Shaping a two-helix minibinder for a phage connector protein

A tryptophan sits on a loop of the phage gp6-like head-tail connector protein, offering a broad aromatic face to anything that lies against it. That protein is the target here, and the same site also holds a short strand and a cluster of arginines.

Target sequence: MTYATTAELRNFLRLGRPYVDEEEAEAALLLDLAGGVIEDATGQSLELSTDTVTLDGPTRSDRERPGRNGSRRLLLPRWPVVGVESVTLLDVDGDDQVLEFGRDRDYTWSASGILTRVGADWPDGDQVVEAVVTAGYTVLPRGVKRIELRLAAAGWGNPEGLTAESLGDHSKSYAAETLGMELSDADKKTLGLYRART

The starting minibinder, 76 residues long: SLEDLATELKQVIMLYNEIVFHKEDLAKAIKKGDKGEENDLKDDIGLVEPLLVLQVINFIEEVEADPEAMEFIRNN

Computed backbone of the complex, before any changes:
Amino acid sequence: MTYATTAELRNFLRLGRPYVDEEEAEAALLLDLAGGVIEDATGQSLELSTDTVTLDGPTRSDRERPGRNGSRRLLLPRWPVVGVESVTLLDVDGDDQVLEFGRDRDYTWSASGILTRVGADWPDGDQVVEAVVTAGYTVLPRGVKRIELRLAAAGWGNPEGLTAESLGDHSKSYAAETLGMELSDADKKTLGLYRART
Amino acid sequence: SLEDLATELKQVIMLYNEIVFHKEDLAKAIKKGDKGEENDLKDDIGLVEPLLVLQVINFIEEVEADPEAMEFIRNN
Repeated sequence: MTYATTAELRNFLRLGRPYVDEEEAEAALLLDLAGGVIEDATGQSLELSTDTVTLDGPTRSDRERPGRNGSRRLLLPRWPVVGVESVTLLDVDGDDQVLEFGRDRDYTWSASGILTRVGADWPDGDQVVEAVVTAGYTVLPRGVKRIELRLAAAGWGNPEGLTAESLGDHSKSYAAETLGMELSDADKKTLGLYRART
Repeated sequence: SLEDLATELKQVIMLYNEIVFHKEDLAKAIKKGDKGEENDLKDDIGLVEPLLVLQVINFIEEVEADPEAMEFIRNN
């Protein structure tokens, strides 16, 4: 989960020499930890990837919004959406129904992450819609990349924070904090533009 | 690089085209008096428009970061 390269970090640091010994592996780790700080702040990965997601049907509140037809809309957990490879209605009896994409078919999708059912409502219930979704940025936004590089540079200055204790299963946030990877108010404002929707 | 600029521009165009499609459907919903669809499409447009603006900003930043693009701009 890194957005910038170790070469980009080397240039950002103005190191003026190649990485030596374990330095490139340490740079890669710092970028990964900084990427985790960014993803915690946005609530989504900004890296382009294809994932399978399972969605609940529209809530009662969604269906009963005044002046809305909310039973035909679902929000995907990531944006920007580049493509939706499949949408399947999951059935408890194993009779799943694969939907066809198209305005004259069964569903459409939007780049902002809206799945729209055509000619029917989405089913009620928990985990009743499965989608295979490609979302994220092919070219990482430069404002986000600068934040990652700045955080990694802060960690480069604190090598004692790279311990086995800081590398545990759920220690990325702890490791990042120990390495001094803090978001400024300006960074938080920038990352606020990329927040996931619920 | 030129490849990065092309990628960013294609994404701008894709988002713009999605808005055009939503607006065409909105006009149809208004004509039919389908108020539920009208309001849903207004919500859809409202979700996509900020994304288009953000993507235009990202494209501009890619142009500004490309030395060859900046040299071309300065000379024309």

Every structure and outcome below comes from computation rather than measurement, so each verdict on binding is a prediction. Each trial edits the working design, meaning the best version so far, and is compared with it.

Trial 1. What does L15T do to affinity for the target? Prediction: it raises it. On the binder's first helix, Leu15 rests against target Ala111, whereas the smaller threonine only grazes it. Less bulk may let the helix settle more comfortably beside this loop, though the contacts offer no clear explanation. L15T enters the working design.

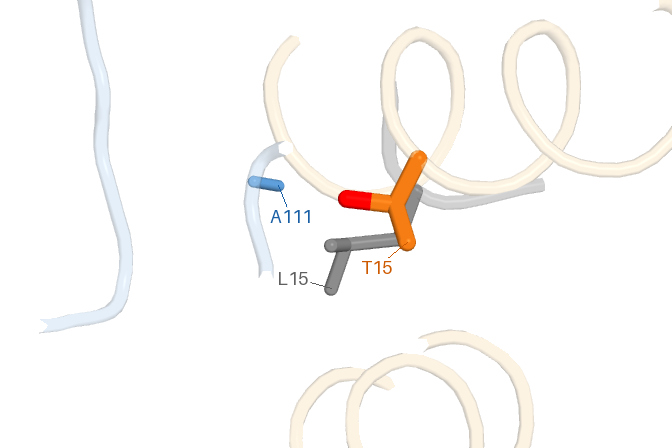
L15T beside target Ala111, with the old side chain in gray, the new one in orange and the target in blue. In every panel, a dashed line is a polar contact in that particular model; the discussion ignores those that don't recur across predictions.

Trial 2. Is L51V+V56I affinity-enhancing, affinity-reducing or neutral? Prediction: neutral. On the binder's second helix, Val51 keeps leucine's contacts with target Trp79 and Ala111 while trading Pro80 for Ser112. Binder position 56 makes no lasting contact with either side chain. The smaller hydrophobic residue at 51 seems adequate, but neither edit is kept.

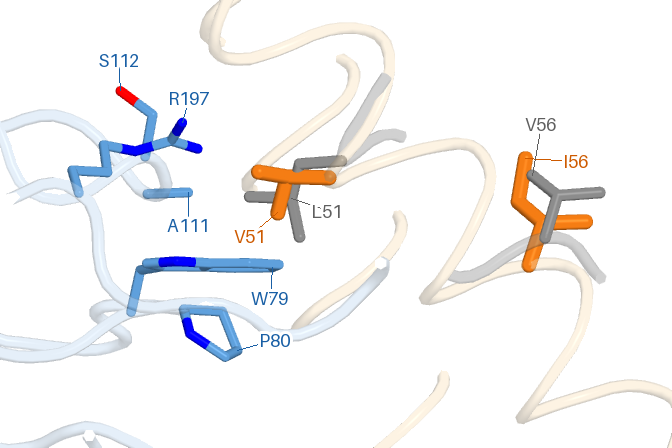
L51V+V56I with target Trp79, Pro80, Ala111, Ser112 and Arg197.

Trial 3. Does E18N push affinity up or down? Prediction: neither direction, it seems. Glu18, on the binder's first helix, hydrogen-bonds to target Ser110 and the backbone of Ala111. Asparagine still lies against Ser110 and bonds to the backbones of Trp109 and Ala111, which suggests that a negative charge is dispensable here. The working design stays as it is.

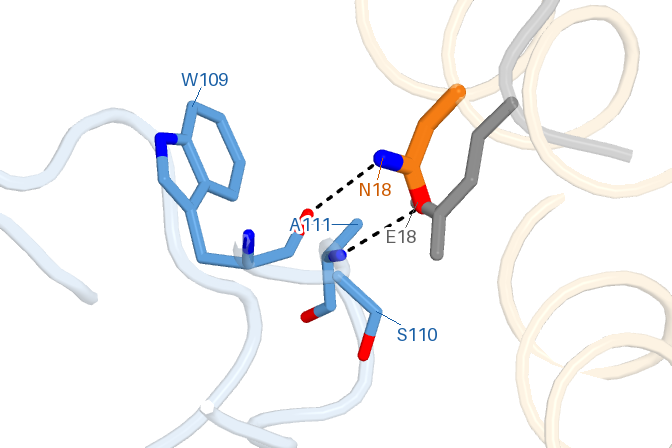
E18N next to target Trp109, Ser110 and Ala111.

Trial 4. Does D43E+N58V make this a weaker binder? Prediction: yes, much weaker. Both edits lie on the second helix. Lengthening binder Asp43 moves its salt bridging from target Arg68 to Arg65 and Arg73. Binder Asn58 touches target Pro141 and hydrogen-bonds to Tyr194, while valine, with no polar group, hardly reaches Val139 and Tyr194. That lost fit is a plausible cause, although the edits are not separated. Both are dropped.

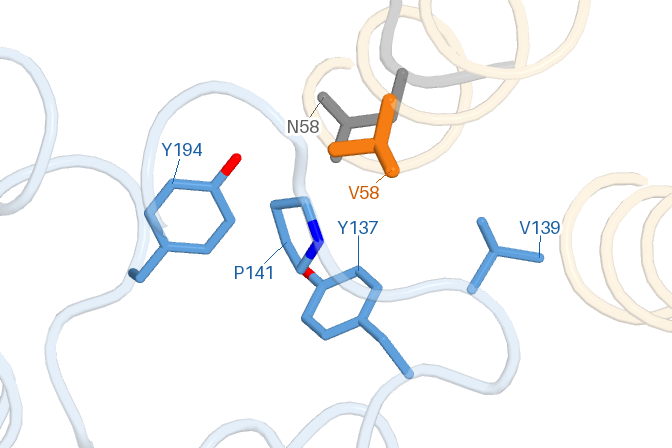
N58V among target Tyr137, Val139, Pro141 and Tyr194.

Trial 5. Is the binder improved by E8M+P50H? Prediction: it appears so. On the first helix, Met8 leans on target Val139 as glutamate does. On the second, Pro50 has no consistent partner, but histidine meets target Trp79 and Leu193 and hydrogen-bonds to the Leu193 backbone. Removing a proline may also steady the helix, and methionine may suit the nonpolar valine better, so either edit could contribute. Both are carried forward.

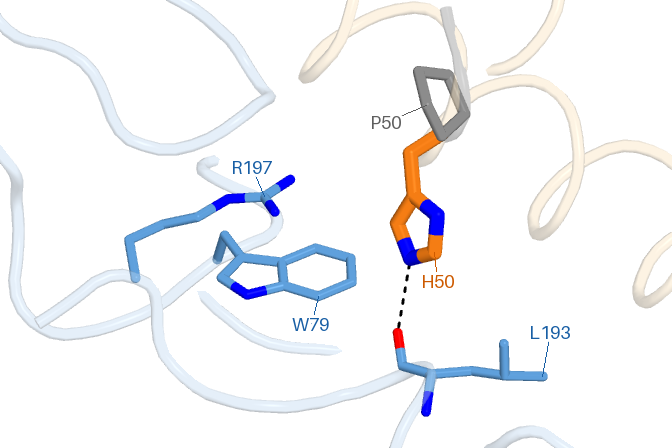
P50H with target Trp79, Leu193 and Arg197.

Trial 6. Gain, loss or no change from L47V+L51F? Prediction: loss. Binder Val47 still touches target Ile114 and Arg197, and binder Phe51 adds target Ser112 to Trp79, Pro80 and Ala111. With the partners preserved, the cause is unclear. The ring may crowd the site, or the shorter valine may pack less snugly. Neither edit stays.

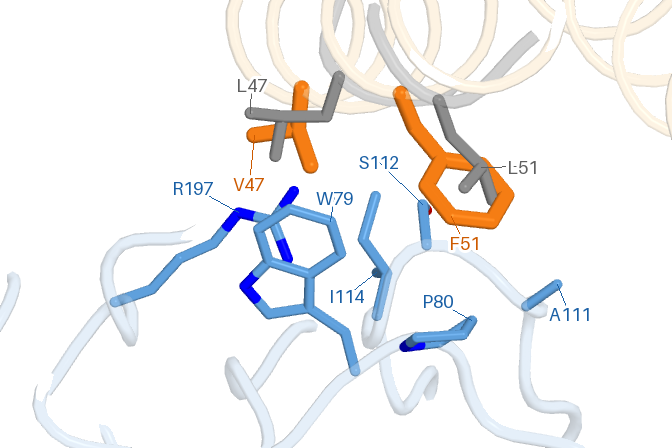
L47V+L51F with target Trp79, Pro80, Ala111, Ser112, Ile114 and Arg197.

Trial 7. What does E18M+L54V do to affinity? Prediction: it reduces it. Binder Met18 replaces glutamate's hydrogen bonds with packing along target Trp109, Ser110 and Ala111. On the second helix, Leu54 nestles among target Trp79, Leu193 and Tyr194, while valine reaches only Tyr137 and Tyr194. Valine may be too short to span this hydrophobic patch. The pair is set aside.

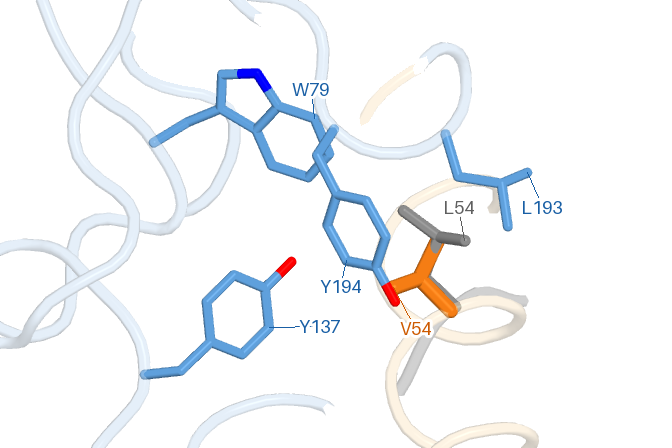
L54V among target Trp79, Tyr137, Leu193 and Tyr194.

Trial 8. Does M8L+D43E count as enhancing, reducing or neutral for affinity? Prediction: neutral. Binder Leu8 covers target Val139 as methionine does, and binder Glu43 keeps the salt bridge to target Arg68. Both swaps preserve the local chemistry, and neither is adopted. The apparent tolerance of D43E points toward N58V as the problem in trial 4.

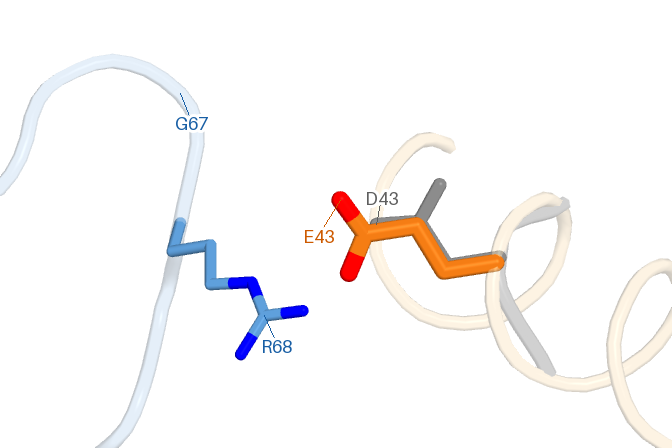
D43E beside target Gly67 and Arg68.

Trial 9. Which way does E18R+N39S move affinity? Prediction: down, by a large margin. Binder Arg18 bonds to the backbone of target Trp109 but gives up Ser110 and Ala111. On the second helix, Ser39 stays against target Arg68 and bonds to it through its own backbone, losing asparagine's bond to the Gly67 backbone. Arginine may fit poorly by the strand, though the blame cannot be divided. Both edits are discarded.

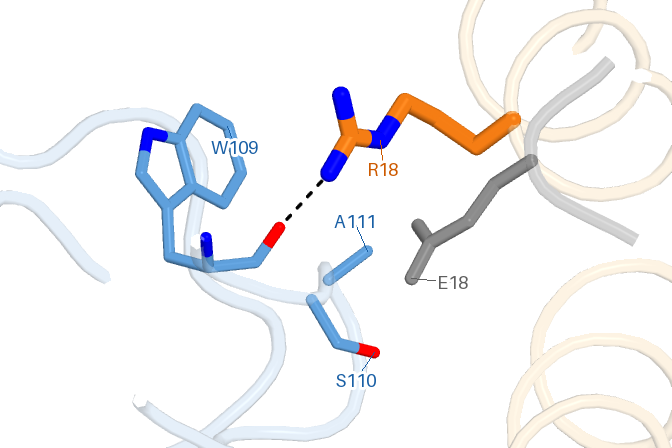
E18R with target Trp109, Ser110 and Ala111.

Trial 10. Is binding weaker with E18Y+D40R? Prediction: yes, far weaker. Binder Tyr18 touches target Ser110 without glutamate's hydrogen bonds. Asp40, on the binder's second helix, forms a salt bridge with target Arg73 and bonds to the Asn69 backbone. Arginine loses both and brings a positive charge close to target Arg72. Repulsion probably contributes, perhaps alongside the change at 18. Neither edit is kept.

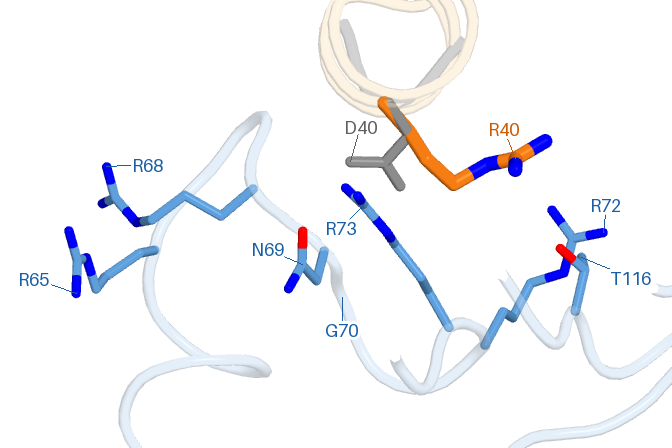
D40R amid target Arg65, Arg68, Asn69, Arg72 and Arg73.

Trial 11. Does L51V+N58H improve the binder? Prediction: it appears not; little changes. Binder Val51 again exchanges target Pro80 for Ser112. Binder His58 keeps asparagine's contact with target Pro141, adds Tyr137 and hydrogen-bonds to Tyr194. Histidine seems to fill this polar role where valine does not, but extra contacts need not mean an advantage. The working design is unchanged.

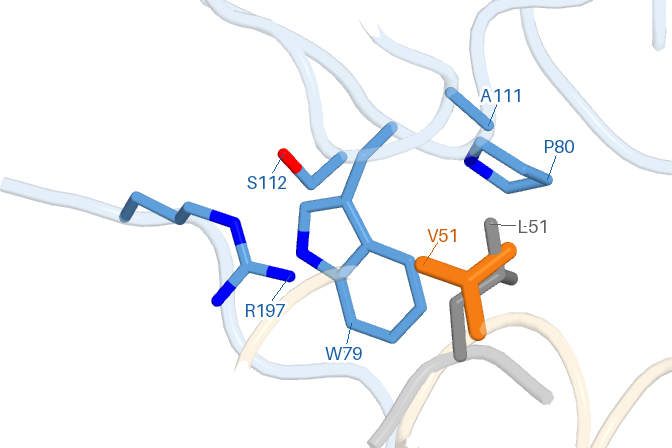
L51V with target Trp79, Pro80, Ala111, Ser112 and Arg197.

Trial 12. Is D4Q+E18D a gain, a loss or no change? Prediction: a loss. Near the start of the first helix, Gln4 touches target Val139 just as aspartate does. Binder Asp18 keeps glutamate's charge but, one carbon shorter, loses the hydrogen bonds and only brushes target Ser110 and Ala111. Since the equally short asparagine is tolerated, the trouble may be a charged group left without partners. Both edits are dropped.

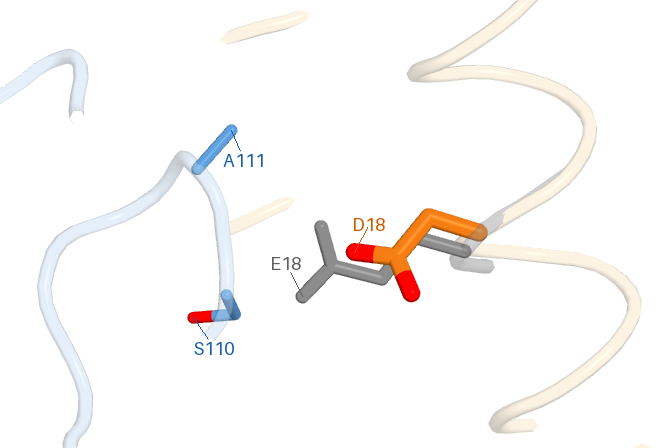
E18D beside target Ser110 and Ala111.

Trial 13. What effect does L47S+L54W have on affinity? Prediction: it lowers it. Binder Ser47 hydrogen-bonds to target Arg197 but surrenders leucine's packing against that residue and Ile114. Binder Trp54 retains target Leu193 while losing Trp79 and Tyr194, perhaps because the ring is too large to seat. Either loss of packing could matter, and the pair is left behind.

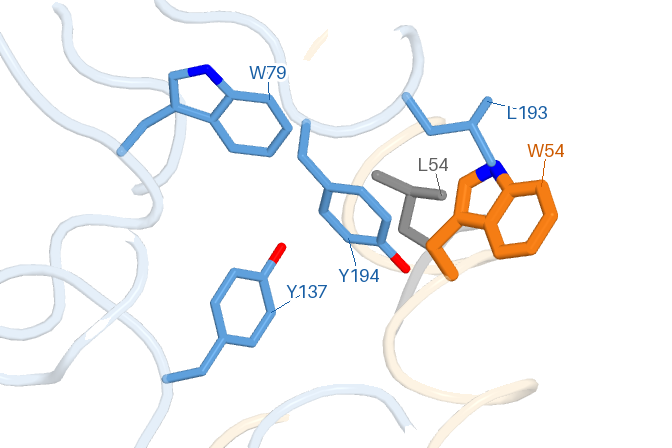
L54W among target Trp79, Tyr137, Leu193 and Tyr194.

Trial 14. Is E18M alone affinity-enhancing, affinity-reducing or neutral? Prediction: neutral. Methionine again lies along target Trp109, Ser110 and Ala111, while binder His22 and Asp44 pick up hydrogen bonds to Ser110. Together these may make up for glutamate's lost bonds. The edit is not kept, but it marks L54V as the likely cause of the decline in trial 7.

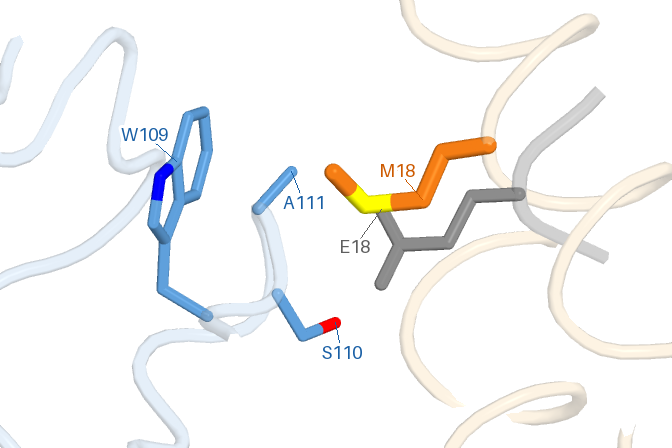
E18M next to target Trp109, Ser110 and Ala111.

Trial 15. Does E18Q+L51V send affinity up or down? Prediction: up. Binder Gln18 has glutamate's length, but its amide can donate hydrogen bonds as well as accept them. It bonds to the backbones of target Trp109 and Ala111 and rests on Ser110. Binder Val51 now adds target Ser112 while keeping Trp79, Pro80 and Ala111. Earlier pairs containing L51V are neutral, which hints at glutamine or the combination, but E18Q is not tested alone. Both join the working design.

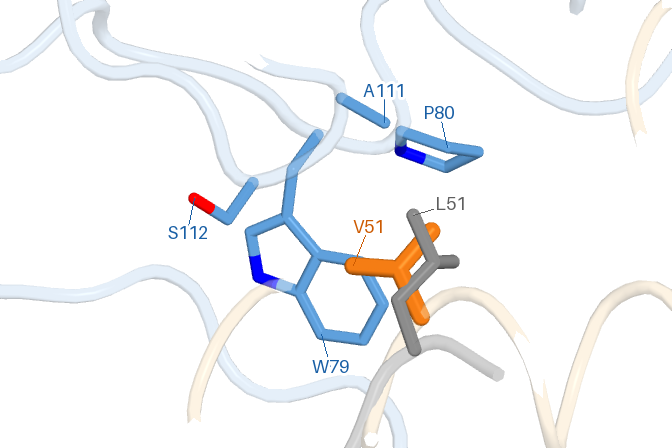
L51V with target Trp79, Pro80, Ala111 and Ser112.

Trial 16. Does V48L weaken the binder? Prediction: no, binding is about the same. Val48, on the binder's second helix, only skims target Ser110 and Ser112, whereas leucine presses against Ala111 and Ser112. Nearby, binder Val51 loses target Pro80, so one contact may simply offset another. The edit is not adopted.

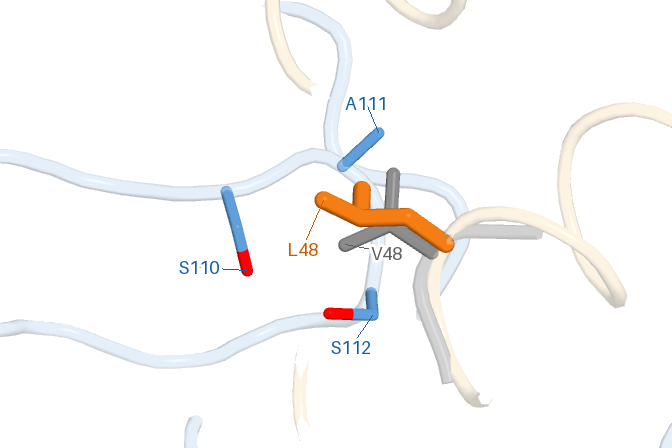
V48L beside target Ser110, Ala111 and Ser112.

The best design overall comes from trial 15. It carries E8M+L15T+E18Q+P50H+L51V and is predicted to bind far better than the start, with a confidently modelled interface.

Final sequence: SLEDLATMLKQVIMTYNQIVFHKEDLAKAIKKGDKGEENDLKDDIGLVEHVLVLQVINFIEEVEADPEAMEFIRNN

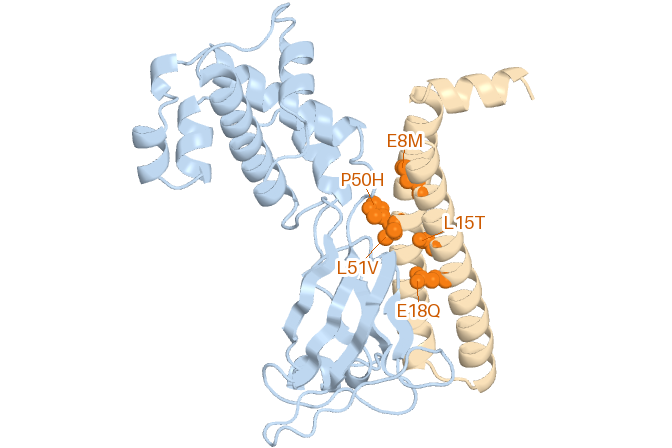
The final complex, with the target in pale blue, the binder in pale orange and side chains that differ from the start as orange spheres.

The predictions favor a binder that covers target Trp79 and its neighbors with medium-sized side chains: histidine at 50, valine or leucine at 51 and leucine at 54, with Leu47 alongside. Pairs of edits that shrink 47, put a ring at 51 or resize 54 fare worse. Facing the target's Arg68 and Arg73, the favored design keeps acids at binder positions 40, 43 and 44, and a positive charge at 40 looks best avoided. Position 58 appears to need a hydrogen-bonding residue, such as asparagine or histidine, rather than valine.

On the binder's first helix, the predictions favor methionine or leucine at 8 against target Val139, and threonine over leucine at 15. Position 18 tolerates glutamate, asparagine or methionine, with glutamine in the best design, and all of these stay engaged with both target Ser110 and Ala111. Aspartate, arginine and tyrosine do not, and they appear only in variants predicted to bind more weakly.